# Binder design against a Thiothrix death-on-curing toxin

The target was a type II toxin-antitoxin system death-on-curing family toxin from Thiothrix.

Target sequence: MMEFVLLTVEDVEYLHEQVLYPGELVGFAGDKSLAGVLARVENRLAYGLLSDVFELAATYAVVLAVGHVFNDGNKRTAFAAMNISLVLNGIEPTFDVMEAADLMVKAAQGHMDEPALAEWLRQQVYPTA

Starting minibinder sequence: RRRRRRRRRRRRKLEITIALAIAFGVIVYRRFARSEDEEEILDALRRALVALRSFARFLDDDDEDWEEIDEELQELLKAIREAIREARRQ

Modelled complex:
């Protein structure tokens, strides 16, 4: 089993608090559970469904953006979590930011899945030789 | 009125970027505080700064706002590089 540095609930809550504009609401939307959303990431890892750090980062991005866990700042939190998960696992996130943002929106709408986002991230950081 | 709103949004984006920089630094430090050597920590912080620049650009779709944010990030990068050089000199 590969060992990845994972984000905790506390990490993601901390990120969420920092990305809010004044007037936006801190905290969880309705009955949403951040621990439950992050457990999905841990489950995929435990079942061998994540083969590298790019798949891990893409999974964080999608589950946080789609999950609508927070009142505000869901996409911003997802983008921050994606980036820091790459950093913690030794990757310099060198990708076209506007294109990445567009792909995250498509993924959150169900128009692009986590494996496709992961492959794109992988190609940005390690262009095919 | 519109100019006032733009200036407030730009200051808010800068404030968010700084707040996130602190959060990235804390998260990185907590994971690497007991790791092997100082150079690994500094490399992780450098990667975190790249991620921060990525995030700041993600917030901004106006070229003028990006230029000011980019200038602040470049100053931060200079300070981090100098800190790395000082750490190496001992």
């Amino acid at each position: 089993m590969m060992e990845f540095v994972l984000l905790t609930v506390e990490d993601v809550e901390y990120l969420h608090e920092q990305v809010l504009y004044p007037g936006e609401l801190v905290g969880f939307a309705g009955d949403k559970s951040l621990a439950g959303v992050l457990a999905r990431v841990e489950n995929r890892l435990a079942y061998g469904l994540l083969s590298d750090v790019f798949e891990l980062a893409a999974t964080y991005a999608v589950v946080l953006a789609v999950g609508h866990v927070f009142n505000d700042g869901n996409k911003r939190t997802a983008f921050a979590a994606m980036n820091i998960s790459l950093v913690l696992n030794g990757i310099e996130p060198t990708f076209d930011v506007m294109e990445a943002a567009d792909l995250m929106v498509k993924a959150a709408q169900g128009h692009m899945d986590e494996p496709a986002l992961a492959e794109w991230l992988r190609q940005q950081v390690y262009p095919t030789a | 009125r519109r100019r006032r709103r733009r200036r407030r949004r730009r200051r808010r984006k800068l404030e968010i970027t700084i707040a996130l920089a602190i959060a990235f630094g804390v998260i990185v430090y907590r994971r690497f505080a007991r790791s092997e050597d100082e150079e690994e920590i500094l490399d992780a912080l450098r990667r975190a700064l790249v991620a921060l620049r990525s995030f700041a650009r993600f917030l901004d779709d106006d070229d003028e706002d990006w230029e000011e944010i980019d200038e602040e990030l470049q100053e931060l990068l200079k300070a981090i590089r100098e800190a790395i050089r000082e750490a190496r000199r001992q």

Every structure and every statement about binding here comes from computational prediction, not from measurement.

## 1. I27->W / A51->N

The first candidate, I27->W / A51->N, was far inferior by the score to the starting design, which remained the template (the best design so far). In the binder, I27 on helix 1 had lain against target D11, L15 and L88, and A51 on helix 2 against target N83. The candidate could not be placed confidently on the target. Both side chains grew, so crowding is plausible, but neither could be blamed individually.

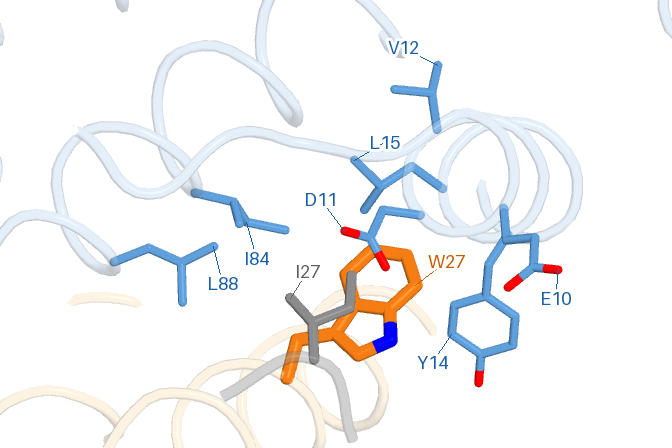
I27->W near target D11, L15 and L88, with the old side chain in gray, the new one in orange and target residues in blue. Only one of the repeated predictions is pictured each time, with dashes for its possible hydrogen bonds; the text goes by what most predictions agree on, which may be fewer bonds.

## 2. F32->L / F58->V

The pair F32->L / F58->V was predicted to be harmful and was dropped. Binder position 32 lost only a glancing contact with target L88. On helix 2, F58 had reached target R76, F79 and A101, whereas valine reached only F79. The missing ring seems the likelier cause, although the replacements were made together.

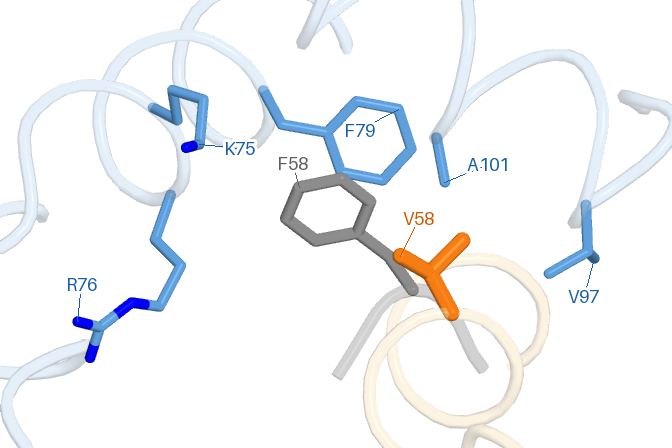
F58->V with target K75, R76, F79, V97 and A101.

## 3. S54->F

S54->F was predicted to be harmless, though no improvement, and the template kept serine. That helix 2 residue had only grazed target F79, N83, F95 and V97, while phenylalanine rested against P93, T94, F95 and V97. There was evidently room for a ring, but the extra packing brought no clear benefit.

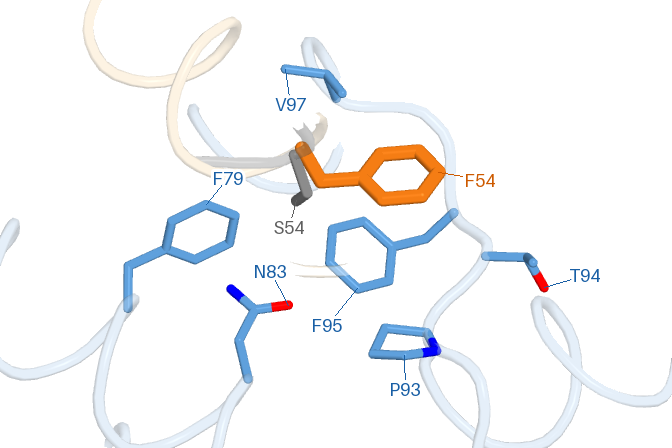
S54->F with target F79, N83, P93, T94, F95 and V97.

## 4. L59->I

With L59->I, the candidate was superior by the score and became the template. Both leucine and isoleucine at this helix 2 position leaned on target R76. The beta-branched shape may have fitted better, but the contacts did not explain the gain.

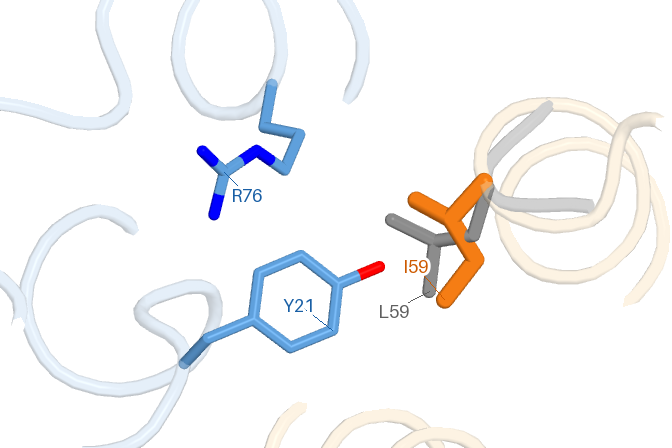
L59->I with target Y21 and R76.

## 5. L20->G

L20->G was predicted to be very harmful and was discarded. The binder's helix 1 leucine had covered target V19 and A80, while glycine merely brushed Q18. New contacts elsewhere, including a hydrogen bond from binder S54 to target N83, did not compensate. Glycine probably left a hydrophobic gap and may also have weakened the helix.

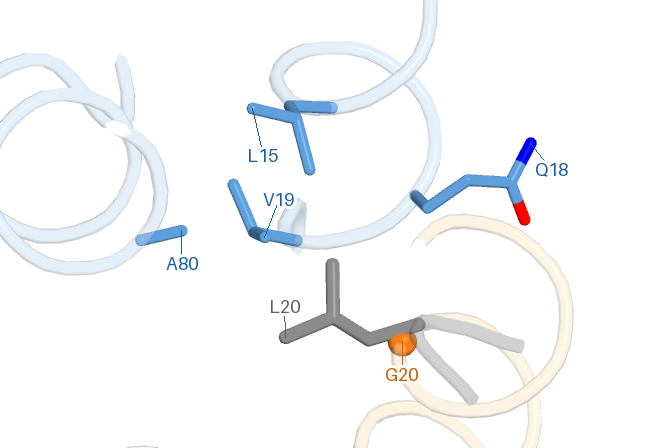
Binder L20->G with target L15, Q18, V19 and A80.

## 6. A19->V / L20->F / F24->L

The candidate carrying A19->V / L20->F / F24->L proved far inferior by the score and was set aside. On the template's helix 1, A19 met target Q18, L20 met V19 and A80, and F24 met L15, A80 and I84. No reliable binding pose emerged after the replacements. Moving the ring one helical turn may have spoiled the fit to this hydrophobic patch, though the three effects could not be separated.

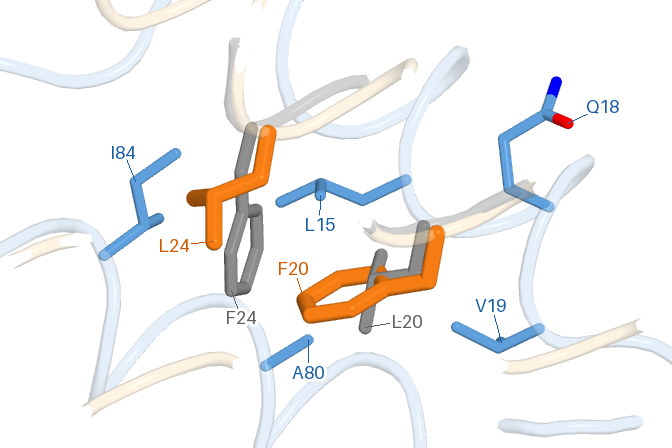
Binder L20->F / F24->L with target L15, Q18, V19, A80 and I84.

## 7. F55->A

The prediction for F55->A was that it was harmful, so phenylalanine stayed. From helix 2, the ring had spanned target V19, R76, F79 and A80, of which alanine retained only A80. Binder I59 picked up target V19 and a backbone hydrogen bond to Y21, but binder I16 lost target V19, and binder L20 lost both V19 and A80. The ring thus appeared to support its neighbors' packing as well as its own.

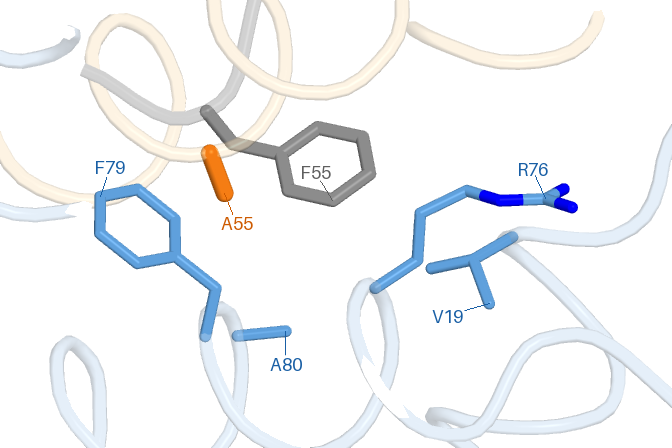
F55->A with target V19, R76, F79 and A80.

## 8. F32->Y

F32->Y was level with the template by the score and was not adopted. Either ring at this helix 1 position only skimmed target L88, so the added hydroxyl presumably had little to influence.

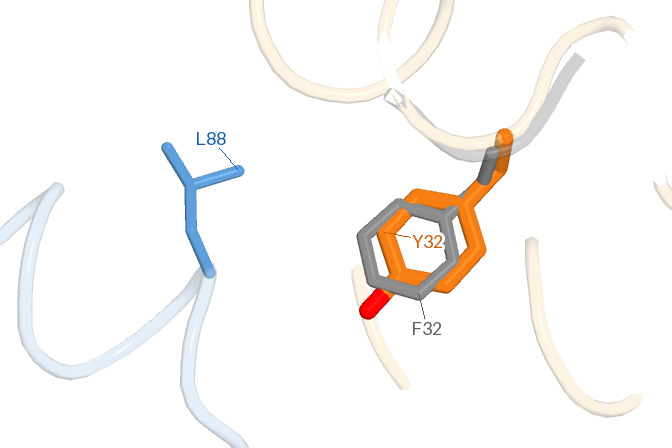
F32->Y with target L88.

## 9. L20->I / A23->S

Together, L20->I / A23->S were inferior by the score, leaving the template unchanged. At binder position 20, isoleucine kept target V19 but traded A80 for Q18. Serine at 23 touched target Y14, as alanine had. Poorer reach toward A80 could account for the result, as could placing two residues with lower helix propensity in helix 1.

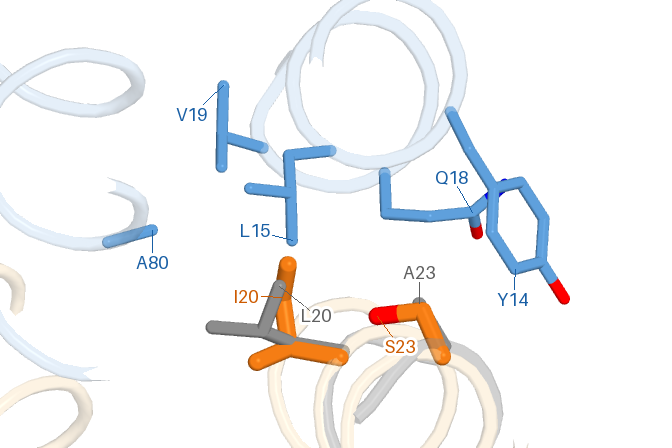
Binder L20->I / A23->S with target Y14, L15, Q18, V19 and A80.

## 10. A19->L / R47->I / F55->Y

The combination A19->L / R47->I / F55->Y was predicted to be very harmful and was not kept. Its placement on the target was too uncertain to read contacts from. In the template, A19 touched target Q18 and F55 lay among V19, R76, F79 and A80. Binder R47, on helix 2, stretched along target V87, G90, I91 and E92 and hydrogen-bonded to the V87 backbone. An isoleucine side chain cannot make that bond, which was one possible cost among several.

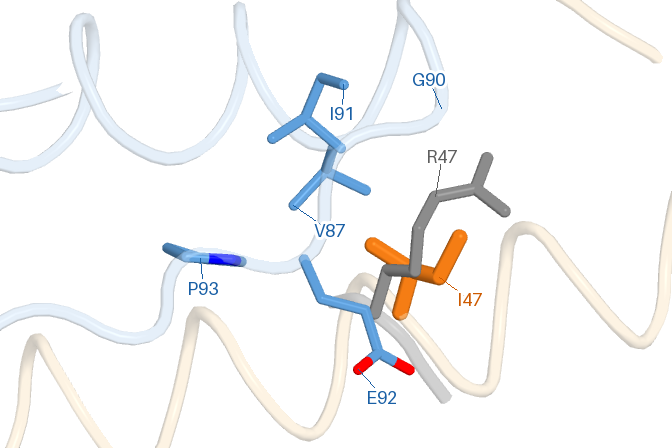
R47->I with target V87, G90, I91, E92 and P93.

## 11. F55->Y

On its own, F55->Y was inferior by the score and was rejected. Tyrosine kept target V19, R76 and F79 but lost A80, perhaps because its hydroxyl was awkward to accommodate in a largely nonpolar site. The setback was smaller than in candidate 10, suggesting that the other replacements there had added to the damage.

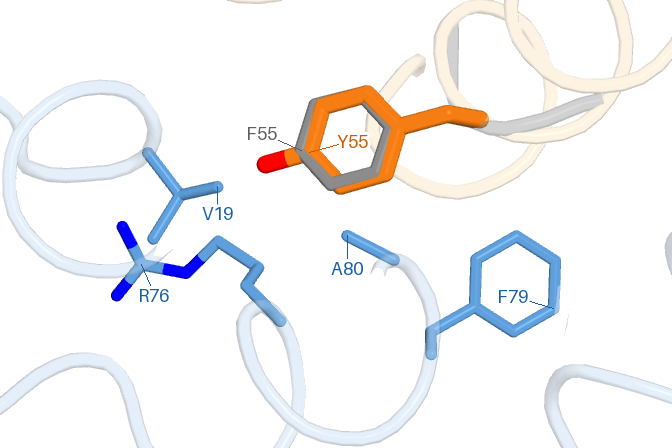
F55->Y with target V19, R76, F79 and A80.

## 12. D61->E

D61->E came out as harmless in the prediction, with no gain, so the template stood. Neither acidic residue at this binder loop position made lasting contact with the target, consistent with the extra length mattering little.

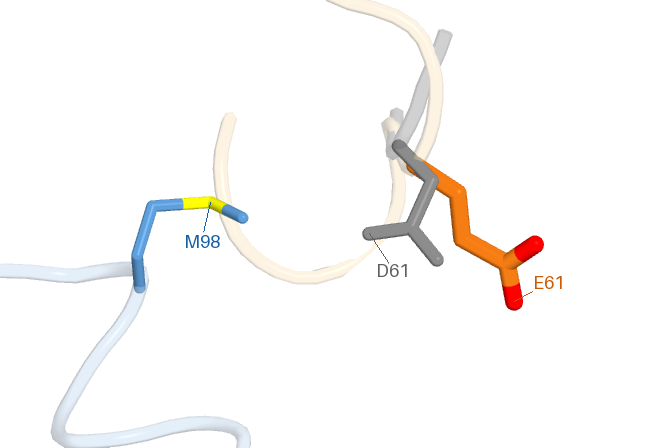
D61->E with target M98.

## 13. I16->Y / F32->Y / R46->Y

By the score, I16->Y / F32->Y / R46->Y was far inferior, and none was carried forward. On helix 1, I16 had touched target V19, L20 and Y21, and tyrosine lost V19. Binder A19 also lost target Q18, and binder L20 lost target A80. On helix 2, the salt bridge from R46 to target E92 gave way to a faint contact. Binder Y32 stayed peripheral and had been harmless alone, which pointed toward position 16, position 46 or both.

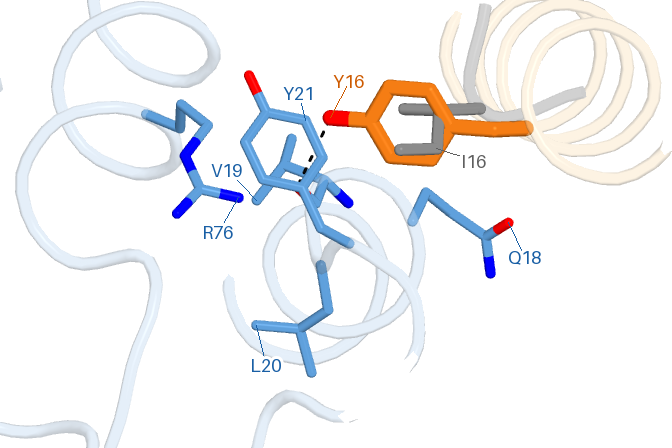
I16->Y with target Q18, V19, L20, Y21 and R76.

## 14. L20->F / F24->L / F58->Q

L20->F / F24->L / F58->Q was predicted to be severely harmful and went no further. As in candidate 6, which shared the first two replacements, the model found no convincing pose, casting suspicion on that pair. Glutamine also removed the ring that had contacted target R76, F79, A101 and M104, but its share of the loss was unknown.

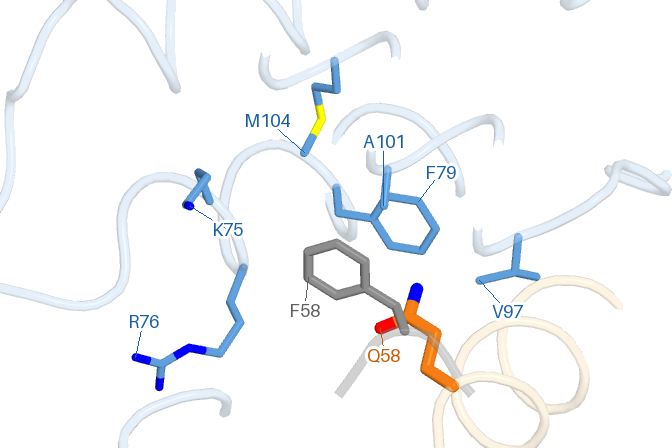
F58->Q, overlaid on the template's pose, with target K75, R76, F79, V97, A101 and M104.

## 15. I16->E

The single replacement I16->E left the candidate far inferior by the score, and isoleucine was retained. Glutamate held on to target Y21 but not V19 or L20, and binder R12 lost target P22. A charged side chain was probably a poor match for this hydrophobic target loop. Like tyrosine before it, glutamate failed to keep V19.

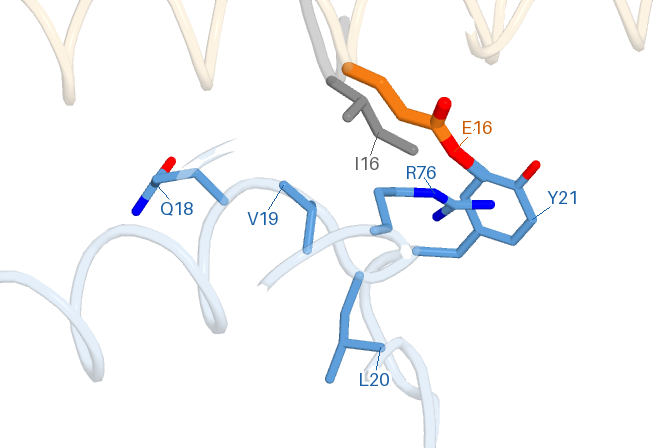
I16->E with target Q18, V19, L20, Y21 and R76.

## 16. F58->I

F58->I was predicted to be strongly harmful, and the template kept its ring. Isoleucine touched target F79 and V97 but gave up R76, A101 and M104. Together with the valine in candidate 2, this suggested that hydrophobicity alone was insufficient and that the site needed the reach and flat face of phenylalanine.

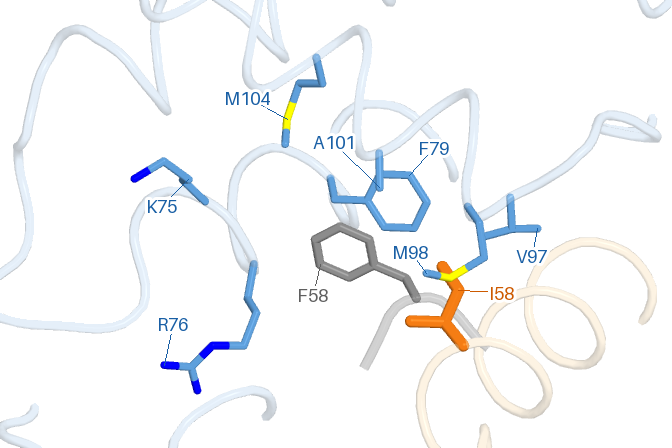
F58->I with target K75, R76, F79, V97, M98, A101 and M104.

## 17. D61->P / W66->E

D61->P / W66->E was predicted to be helpful, and this candidate took over as the template. Proline gave the binder loop a contact with target M98 that aspartate had lacked, and may have stiffened it. Position 66, on helix 3, had no stable target contact before or after, so any effect there was probably indirect. The gain came despite binder F24 and F55 both losing target A80, and could not be assigned to either replacement alone.

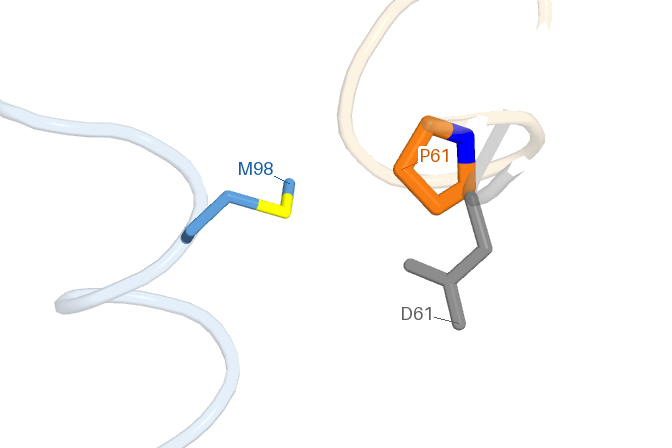
D61->P with target M98.

## 18. I16->L / R31->K / S54->N

The candidate with I16->L / R31->K / S54->N was superior by the score, and all three entered the template. Binder L16 preserved the contacts with target V19 and Y21. On helix 1, K31 kept arginine's packing against target V5 and L88 and added a salt bridge to D11 and a hydrogen bond to the L6 backbone. R31 had made both in the starting design but not in the latest template.

Where S54 had made only light contacts, asparagine nestled against target F79, F95 and V97 and hydrogen-bonded to N83 and the P93 backbone. Meanwhile, binder L20 lost target V19 and binder F55 lost target F79. The polar bonds plausibly drove the gain, but no replacement was tested separately.

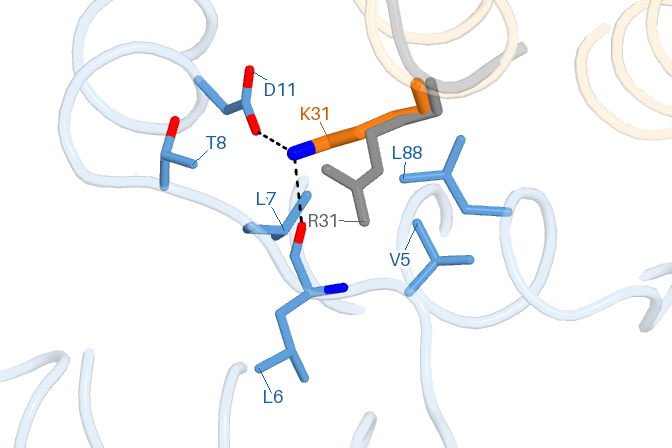
R31->K with target V5, L6, L7, T8, D11 and L88.

## 19. A23->Y / F24->S / V50->A

A23->Y / F24->S / V50->A fell far below the template by the score and was discarded. Binder Y23 added target L15 to alanine's Y14 and Q18, and A50 kept valine's partners, E92 and P93. Binder F24 had covered target L15 and I84, whereas serine scarcely reached I84. Binder V26 also lost target Y14, and binder F58 lost target M104. Removing the ring at 24 was a likely cause, though crowding by tyrosine may have contributed.

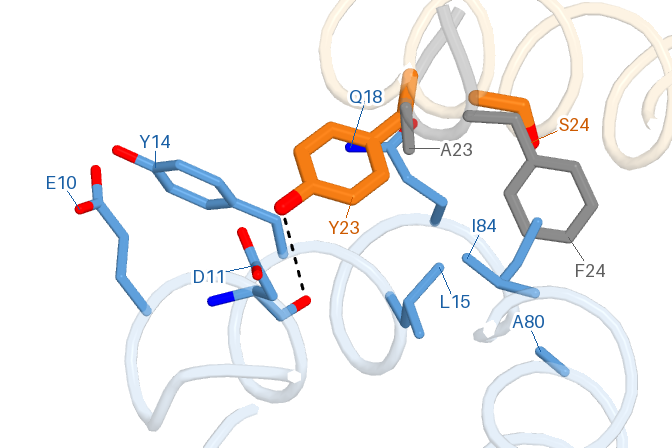
A23->Y / F24->S with target E10, D11, Y14, L15, Q18, A80 and I84.

## The best design

Candidate 18 was the best overall. It carried I16->L / R31->K / S54->N / L59->I / D61->P / W66->E, was far superior to the starting design by the score, and had a confidently predicted interface.

Final sequence: RRRRRRRRRRRRKLELTIALAIAFGVIVYRKFARSEDEEEILDALRRALVALRNFARFIDPDDEDEEEIDEELQELLKAIREAIREARRQ

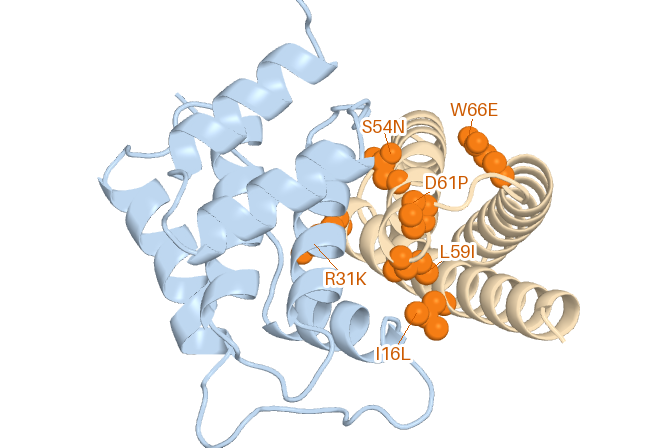
The whole final complex, with the target in pale blue, the binder in pale orange and side chains that differ from the start as orange spheres.

## What the predictions favor

Along binder helix 1, the predictions favored hydrophobic side chains of particular shapes: leucine or isoleucine at 16 against target V19 and Y21, leucine at 20 against A80, and phenylalanine at 24 against L15 and I84. The best design also retained binder I27 against target L15 and L88, with small alanines at binder positions 19, 23 and 51. On helix 2, single replacements supported phenylalanine at 55 and 58, around target V19, R76 and F79, and isoleucine over leucine at 59.

Polar contacts complemented this core. Binder R30 and K31 paired with target D11, binder R46 paired with target E92, and binder R47 bonded to the target V87 backbone. Binder N54 bonded to target N83 and the P93 backbone, while binder P61 reached target M98. Support for these residues came from combined replacements or modelled contacts, so their individual value remained uncertain.

The clearest things to avoid in the binder were glutamate at 16, glycine at 20, alanine or tyrosine at 55, and a beta-branched residue in place of the ring at 58. Every candidate that removed F24, R46 or R47 also fared badly in the predictions, always alongside other replacements. Conservative changes at the periphery, at 32 and 61, made little predicted difference.